Designing an antibody against a bacterial AP2 domain-containing protein

The target is a bacterial AP2 domain-containing protein, or possibly one domain of it: MATLEKNPPVHKIQNGRVQASIWEQTSEKGKFLSVTFKIGYQQQSEWKNGHSYQAHELDALIDTAIDAKEWMRQHRLSKAKAA

The starting binder is an antibody Fv: VH: QVKLVESGGGVVQPGRSLRLSCEASGFTVEDYKMHWVRQAPGKGLEWVAVIGYNGLTTYYADSVKGRFTISRDNSKNTVFMQMDSLRAEDTAVYYCHRDIQFFDDEDSYWGQGTLVTVSS VL: DIQMTQSPSTLSASVGDRVTITCRASQFISGVVAWYQQKPGKAPKLLIYKASTLQSGVPSRFSGSGSETHFTLTISSLQPDDVATYYCQETSTRAGTFGQGTKVEIK

Modelled complex:
Amino acid sequence: MATLEKNPPVHKIQNGRVQASIWEQTSEKGKFLSVTFKIGYQQQSEWKNGHSYQAHELDALIDTAIDAKEWMRQHRLSKAKAA
Amino acid sequence: QVKLVESGGGVVQPGRSLRLSCEASGFTVEDYKMHWVRQAPGKGLEWVAVIGYNGLTTYYADSVKGRFTISRDNSKNTVFMQMDSLRAEDTAVYYCHRDIQFFDDEDSYWGQGTLVTVSS
Amino acid sequence: DIQMTQSPSTLSASVGDRVTITCRASQFISGVVAWYQQKPGKAPKLLIYKASTLQSGVPSRFSGSGSETHFTLTISSLQPDDVATYYCQETSTRAGTFGQGTKVEIK
Repeated sequence: MATLEKNPPVHKIQNGRVQASIWEQTSEKGKFLSVTFKIGYQQQSEWKNGHSYQAHELDALIDTAIDAKEWMRQHRLSKAKAA
Repeated sequence: QVKLVESGGGVVQPGRSLRLSCEASGFTVEDYKMHWVRQAPGKGLEWVAVIGYNGLTTYYADSVKGRFTISRDNSKNTVFMQMDSLRAEDTAVYYCHRDIQFFDDEDSYWGQGTLVTVSS
Repeated sequence: DIQMTQSPSTLSASVGDRVTITCRASQFISGVVAWYQQKPGKAPKLLIYKASTLQSGVPSRFSGSGSETHFTLTISSLQPDDVATYYCQETSTRAGTFGQGTKVEIK
């Protein structure tokens, strides 16, 4: 689907090496928000992006997810008022 | 151009209060985590507080918990710190700080600092 | 809670000397280390981020290395302009934890 790759995220959140990206998507039922996560990790002295977390990295993931959840909640309320 | 300007420092007696302000320009404060960092005379840097993206997620150093409150007014692009029950050990230059972000930023930004002196 | 232990506290060296400052984290970090230079009466200035990336405009005699819990800042040939206090910072937590600082002086 070409439309899935063209829209930039509407919001980004970072804690440590973890980033959340929040996306506005459209379905037949209307618009909704989704979130994806990535972590920077070092391989052979180069920084790369991944999706696997070691135990000591989980606090950053948890904090980023908490921040994303609250942002998404706040923006659902804003969109309900504008509608 | 990113700029941070602190104000509200002064000389106060122990037990009194002060409110610090940090006015930002060149970026929108609600898109970043914003910090206060302090430095006592002749001492090292000490992180004090942070306010998160949503304006609700806040964290404090143990030394100031329950006495200091970080807040934000997005319409003024300004971060605040209310400092209550001040103690002599709170004497420091207070910096407003936008920390570097791993993926997007190549720099961190600091204000010039505002001096708070708590003396009896 | 991560603590950053920086050594030495004071370093005295001659112009042209190679100097090394170390910073150790109390546990594996979920982020990276940044290094700052601070001169009296001034705000800190970023030198190195992501442990080894040199900030734009910083002289190439500065370099950073390290991973996991052990990090170093190196000045390959100390200059008079490098007299300052240096701090490491862990950048992976809710807080940005600083080392206690290293004062670099010229003999």

The site spans target strands carrying Gln14, Asn15 and Trp47, a loop holding Arg17, and an acidic helical face with Asp63, Asp67 and Glu70. Antibody residues are marked HC (heavy chain) or LC (light chain) and numbered sequentially along each chain; unmarked residues are the target's. All structures and outcomes here are predicted, not measured. Each mutant is built on and compared with the parent sequence, the best design so far.

Problem: In which direction do HC Phe103 to Thr and LC Gly31 to Leu push predicted binding?

Solution: Sharply downward. In the parent sequence, HC Phe103 lies across the strands, touching Gln14, Val18, Lys38 and their neighbors, while the LC Gly31 backbone hydrogen-bonds to Arg17. The mutant cannot be placed reliably on the target, so its contacts offer no explanation.

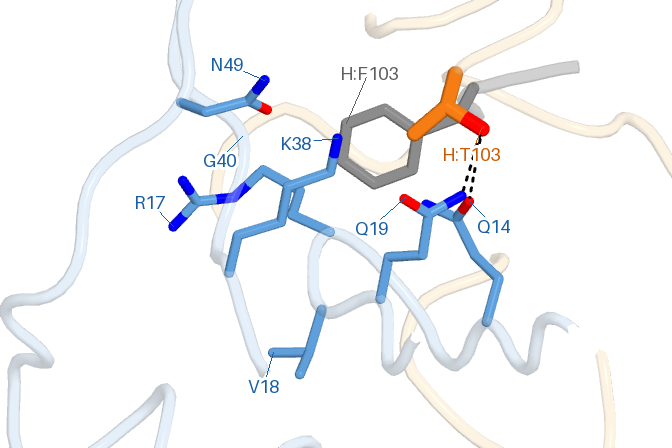
HC Phe103 to Thr near Gln14, Val18 and Lys38, with the old side chain gray, the new one orange and target residues blue. In every panel, a dashed line is a polar contact in that particular model; a bond that most other predictions lack is treated as absent in the text.

Problem: Do HC Tyr53 to Ala, HC Phe102 to Tyr and HC Phe103 to His strengthen or weaken the modelled complex?

Solution: They weaken it. HC Ala53 gives up contact with Ile13 and a hydrogen bond to Gln14. The more polar replacements for the phenylalanines both lose Gly40 and their backbone bonds to Gln14, suggesting a looser hold on the strands.

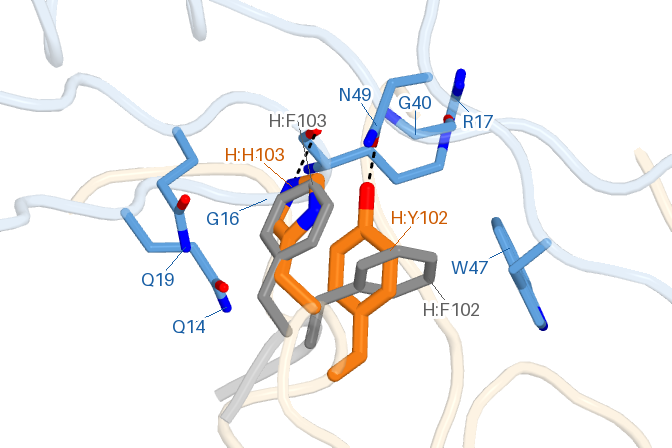
HC Phe102 to Tyr and HC Phe103 to His near Gln14, Arg17 and Trp47.

Problem: Is the mutant with LC Ser92 to Asn and LC Thr93 to His predicted to bind less well than the parent sequence?

Solution: No, better, and it becomes the parent sequence. LC Thr93 had no lasting contact, whereas the larger histidine reaches Asn15, Asp59, Ala60 and Asp63. LC Asn92 only grazes Gly16. The added packing may explain the gain, though neither substitution is tested alone.

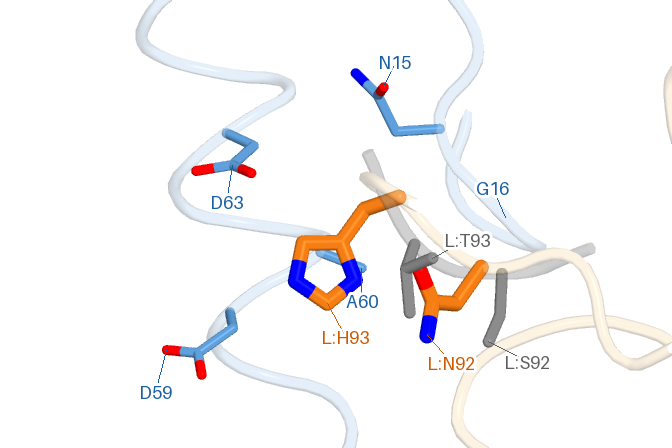
LC Ser92 to Asn and LC Thr93 to His near Asn15, Asp59 and Asp63.

Problem: Are HC Lys33 to Arg and HC Phe103 to Leu expected to enhance or reduce affinity?

Solution: To reduce it greatly. HC Arg33 preserves the hydrogen bond to Asn15, but HC Leu103 loses Arg17, Val18, Lys38 and Ile39, and neighboring HC Phe102 leaves Gly40 and Trp47. Leucine is hydrophobic, yet apparently cannot cover the strands as a broad ring does.

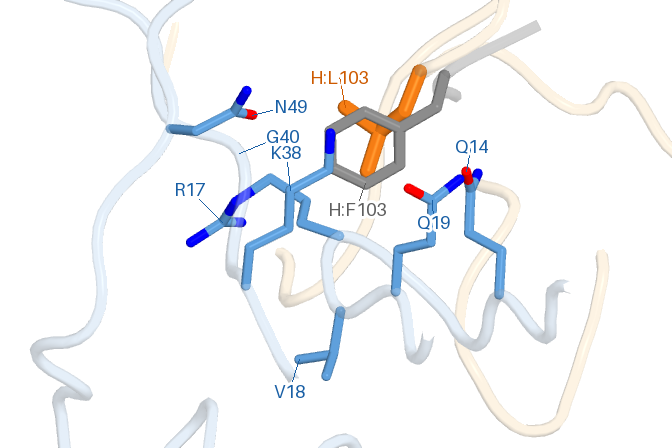
HC Phe103 to Leu near Gln14, Gln19 and Lys38.

Problem: Would a mutant with HC Tyr53 to Gln, HC Asn54 to Ala and LC Asn92 to Tyr outcompete the parent sequence?

Solution: Yes, it is predicted to, and all three substitutions carry forward. Flexible HC Gln53 keeps the bond to the Gln14 backbone and adds bonds to the Lys12 backbone and Asp67. HC Ala54 settles against Asp67 and Glu70, which asparagine only brushed. LC Tyr92 makes little contact here, while HC Glu30 picks up His11 and Trp71.

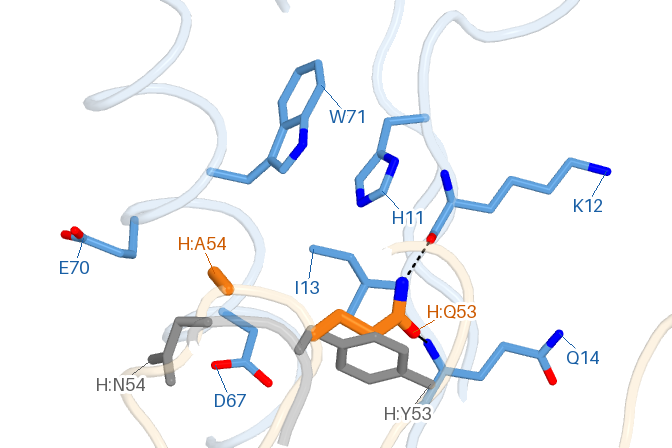
HC Tyr53 to Gln and HC Asn54 to Ala near Lys12, Gln14, Asp67 and Glu70.

Problem: Is predicted binding better, worse or the same with HC Gly55 to Thr and LC Ser30 to Tyr?

Solution: Worse. LC Tyr30 gains a hydrogen bond to His56 but loses serine's backbone bonds to Arg17, perhaps because its bulk displaces the loop. HC Thr55 finds no stable partner where glycine skimmed Asp67.

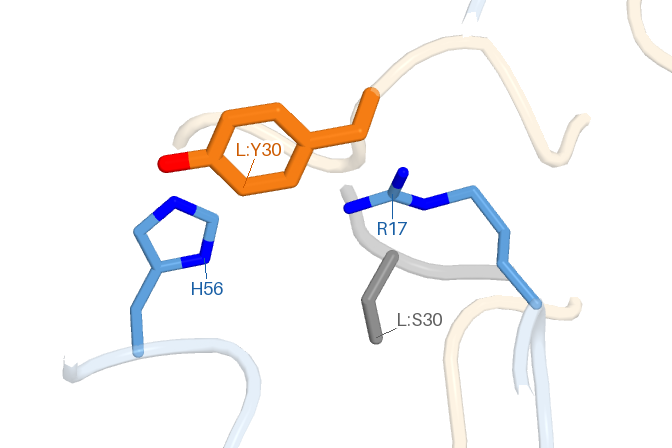
LC Ser30 to Tyr near Arg17 and His56, with the old binder overlaid on the new pose.

Problem: Which way do HC Gly52 to Tyr, HC Thr57 to Arg and LC His93 to Thr move computed binding?

Solution: Far downward. HC Tyr52 hydrogen-bonds to Asp63, and HC Arg57 replaces threonine's bond to Asp67 with salt bridges to both aspartates. However, LC Thr93 loses Asp59, HC Glu30 leaves His11 and Trp71, and HC Gln53 releases Lys12. The contacts do not readily explain so large a drop.

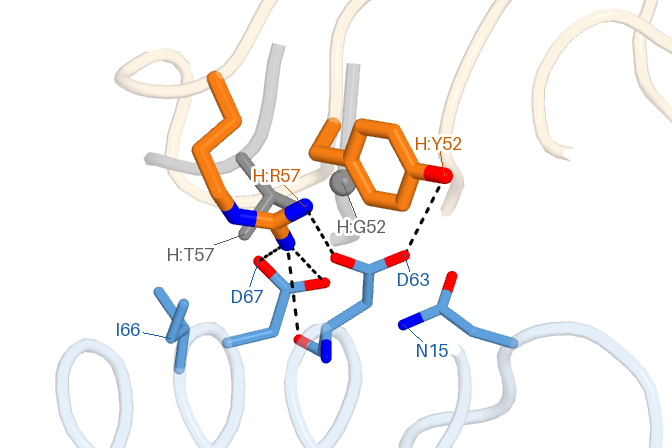
HC Gly52 to Tyr and HC Thr57 to Arg near Asn15, Asp63 and Asp67.

Problem: Do HC Gly52 to Tyr, HC Thr57 to Arg and LC Ser30 to Tyr strengthen or weaken the predicted complex?

Solution: They weaken it greatly. The salt bridges form again, but LC Tyr30 abandons Arg17 for His56, HC Lys33 loses its bond to Asn15, and HC Glu30 loses His11 and Trp71. These losses plausibly outweigh the gains on the helix.

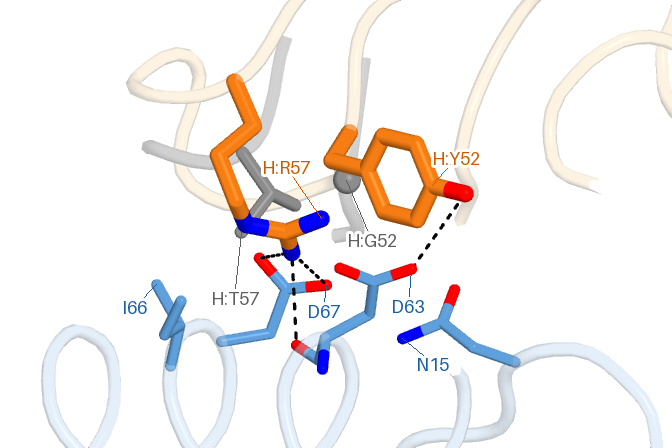
HC Gly52 to Tyr and HC Thr57 to Arg beside Asp63, Ile66 and Asp67.

Problem: Does the mutant with HC Leu56 to Asn, HC Phe102 to Leu and LC Ser30 to His bind less well in the prediction?

Solution: Yes, less well. HC Asn56 loses leucine's hydrophobic contact with Ile66. HC Leu102 still reaches Trp47 but misses Arg17 and Gly40, and LC His30 rests against Arg17 without the former backbone bonds.

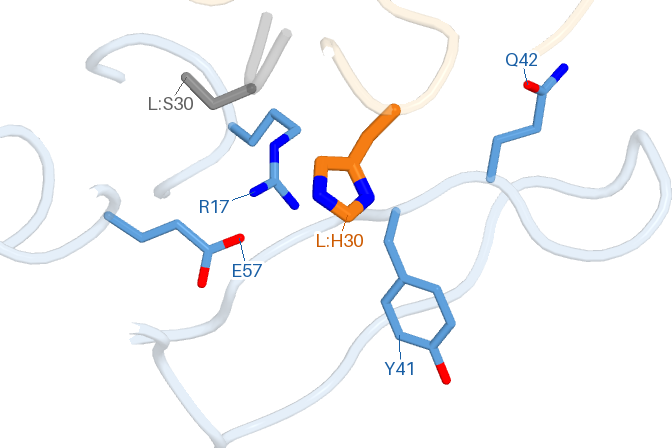
LC Ser30 to His near Arg17 and Glu57, with the old binder overlaid on the new pose.

Problem: Are HC Phe102 to Tyr, LC Phe28 to Tyr and LC Gly31 to Val expected to raise or lower affinity?

Solution: To lower it. LC Tyr28 retains His56, and LC Val31, like the glycine, makes only glancing contact. HC Tyr102 loses the Gln14 bond and the packing against Arg17, Gly40 and Trp47, so its added hydroxyl may fit poorly there.

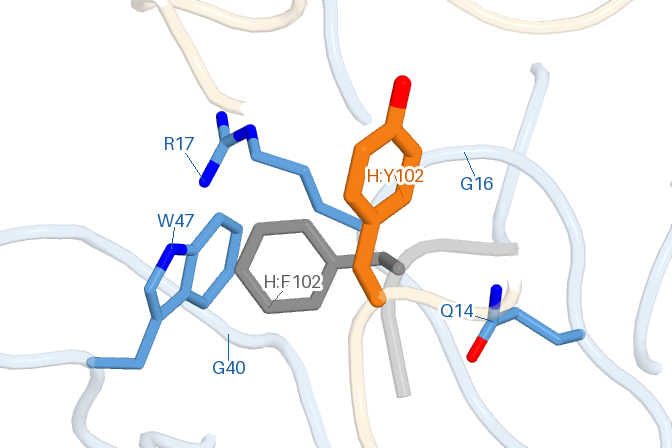
HC Phe102 to Tyr near Arg17, Gly40 and Trp47.

Problem: Would a mutant with LC Ile29 to Arg and LC Ser30 to Lys outcompete the parent sequence?

Solution: Plausibly not; they are predicted to be evenly matched, and the parent sequence stays. LC Arg29 remains peripheral. LC Lys30 loses the backbone-to-backbone pairing with Arg17 but still hydrogen-bonds to that residue through its own backbone. Tyrosine and histidine did not, which may explain the tolerance for lysine.

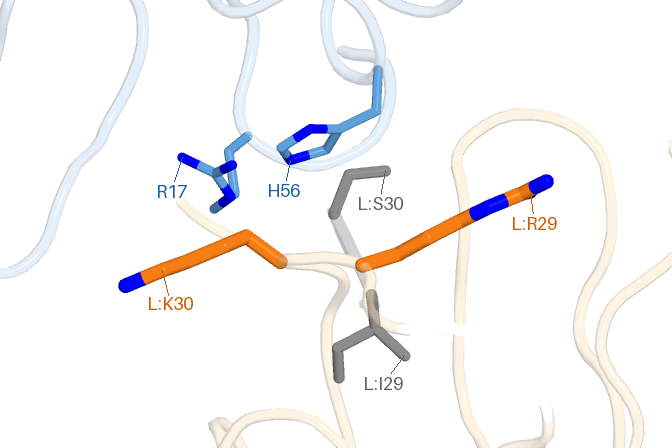
LC Ile29 to Arg and LC Ser30 to Lys near Arg17 and His56, with the old binder overlaid on the new pose.

Problem: Is modelled binding better, worse or the same with HC Glu30 to Val and HC Phe102 to His?

Solution: Worse. Valine cannot replace glutamate's hydrogen bond to Trp71 and also leaves His11. HC His102 merely brushes Gln14, again suggesting that the patch around Gly40 and Trp47 prefers a nonpolar ring.

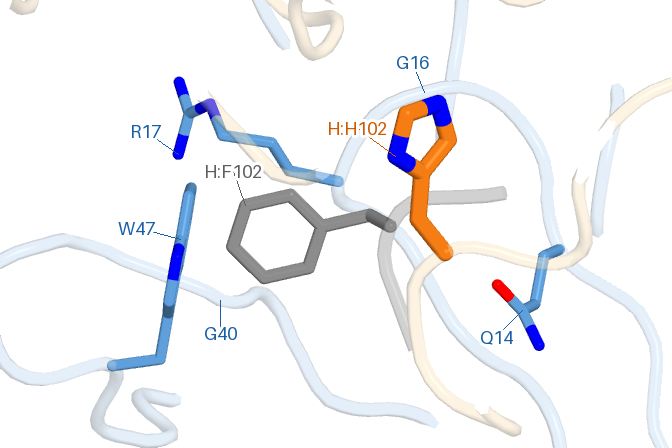
HC Phe102 to His near Gln14, Gly40 and Trp47.

Problem: In which direction do HC Lys33 to Asp, HC Gln53 to Asn and HC Ala54 to Asp push predicted binding?

Solution: Steeply downward. HC Asp33 loses Asn15, and the shorter HC Asn53 keeps only the bond to Lys12. HC Asp54 leaves Asp67 and Glu70, probably repelled by their like charge.

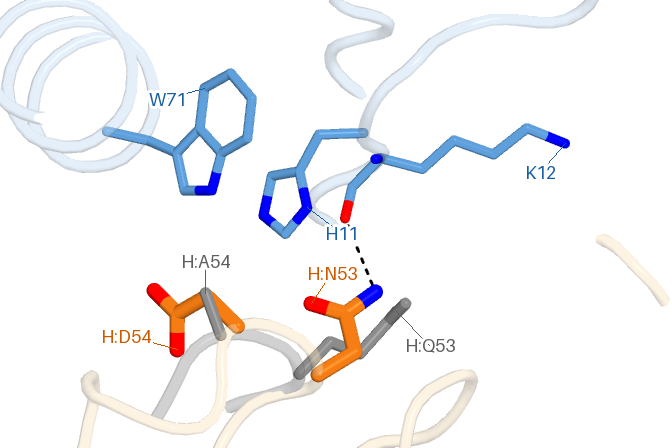
HC Gln53 to Asn and HC Ala54 to Asp near His11, Lys12 and Trp71, with the old binder overlaid on the new pose.

Problem: Do HC Gly52 to Tyr, HC Gly55 to Thr and HC Thr57 to Arg strengthen or weaken the computed complex?

Solution: They strengthen it, giving a new parent sequence. Both glycines only skimmed Asp67. Now HC Tyr52 bonds to Asp63, and HC Thr55 bonds to Asp67 while nestling against Ile66 and Glu70. HC Arg57 adds salt bridges to both aspartates, although HC Glu30 again loses His11 and Trp71.

Each substitution appeared earlier in a losing mutant, alongside a change at LC Ser30 or LC His93. They may need one another, those light-chain residues, or both.

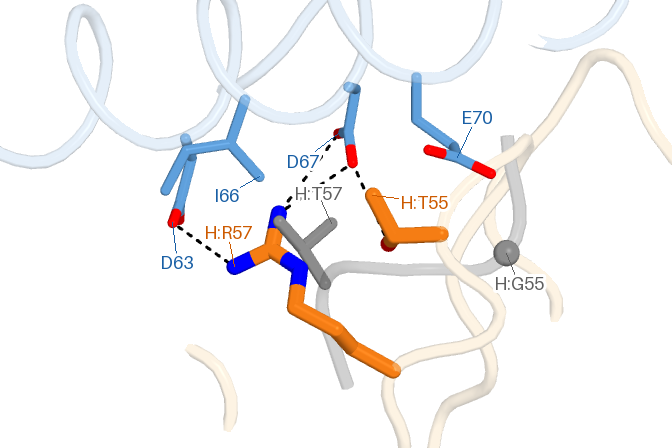
HC Gly55 to Thr and HC Thr57 to Arg near Asp63, Ile66, Asp67 and Glu70.

Problem: Is the mutant with HC Arg57 to Gln, HC Phe103 to Ile and LC Val32 to Ile predicted to bind less well than the parent sequence?

Solution: Yes, less well. Neutral HC Gln57 forfeits the salt bridges, HC Ile103 retains only Gln14 and Gln19 from the ring's footprint, and LC Ile32 loses Trp47. Any of these could contribute.

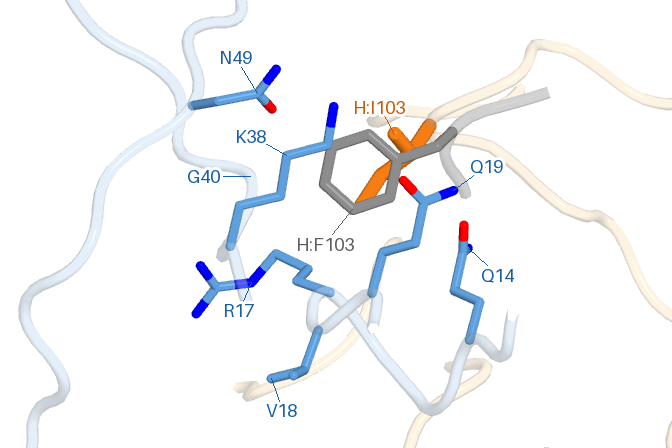
HC Phe103 to Ile near Gln14, Gln19 and Lys38.

Problem: Are HC Ala54 to Arg, LC Phe28 to Thr and LC Ile29 to His expected to enhance or reduce affinity?

Solution: To reduce it. The light-chain positions keep their partners, and HC Arg54, like alanine, touches Glu70, Trp71 and Gln74. However, HC Thr55 loses Ile66 and Asp67 as HC Gln53 gains Ile13 and Asp67, suggesting an unhelpful shift of the loop.

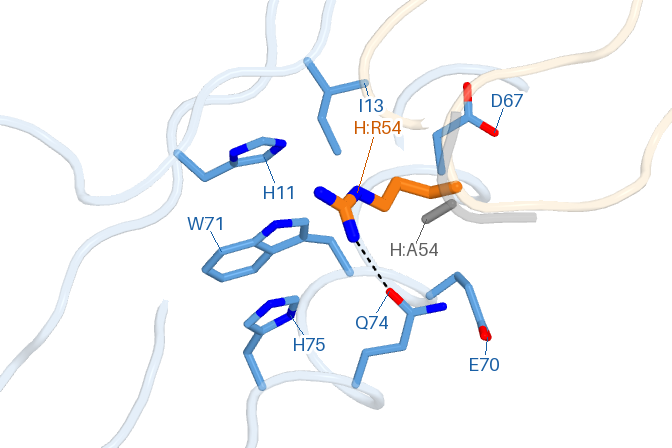
HC Ala54 to Arg near Glu70, Trp71 and Gln74.

The best design overall has a confidently modelled interface and is predicted to bind far better than the start: VH: QVKLVESGGGVVQPGRSLRLSCEASGFTVEDYKMHWVRQAPGKGLEWVAVIYQATLRTYYADSVKGRFTISRDNSKNTVFMQMDSLRAEDTAVYYCHRDIQFFDDEDSYWGQGTLVTVSS VL: DIQMTQSPSTLSASVGDRVTITCRASQFISGVVAWYQQKPGKAPKLLIYKASTLQSGVPSRFSGSGSETHFTLTISSLQPDDVATYYCQETYHRAGTFGQGTKVEIK

It carries HC Tyr52, HC Gln53, HC Ala54, HC Thr55, HC Arg57, LC Tyr92 and LC His93. In this complex LC Tyr92 hydrogen-bonds to Asp63 and the backbones of Asp59 and Ala60, while HC Gln53 and LC His93 are no longer among the main contacts.

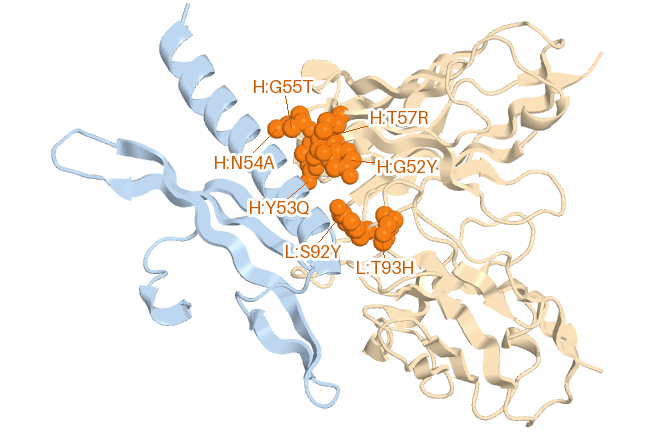
The final complex, with the target pale blue, the binder pale orange and side chains that differ from the start as orange spheres.

On the target's strands, the predictions favor HC Phe102 and HC Phe103, whose nonpolar rings cover the surface while their backbones bond to Gln14, with HC Lys33 holding Asn15. At Arg17 they favor backbone hydrogen bonds, supplied by small LC Ser30 and LC Gly31, though LC Lys30 is tolerated. On the acidic helix they favor hydroxyl donors and well-placed positive charge: HC Tyr52, HC Thr55, LC Tyr92 and HC Arg57, together with a small HC Ala54.

Because substitutions always came in groups, the cautions are inferences. The predictions argue against aliphatic or more polar replacements for the HC phenylalanines, rings in place of LC Ser30, and acidic residues in place of HC Lys33 or HC Ala54.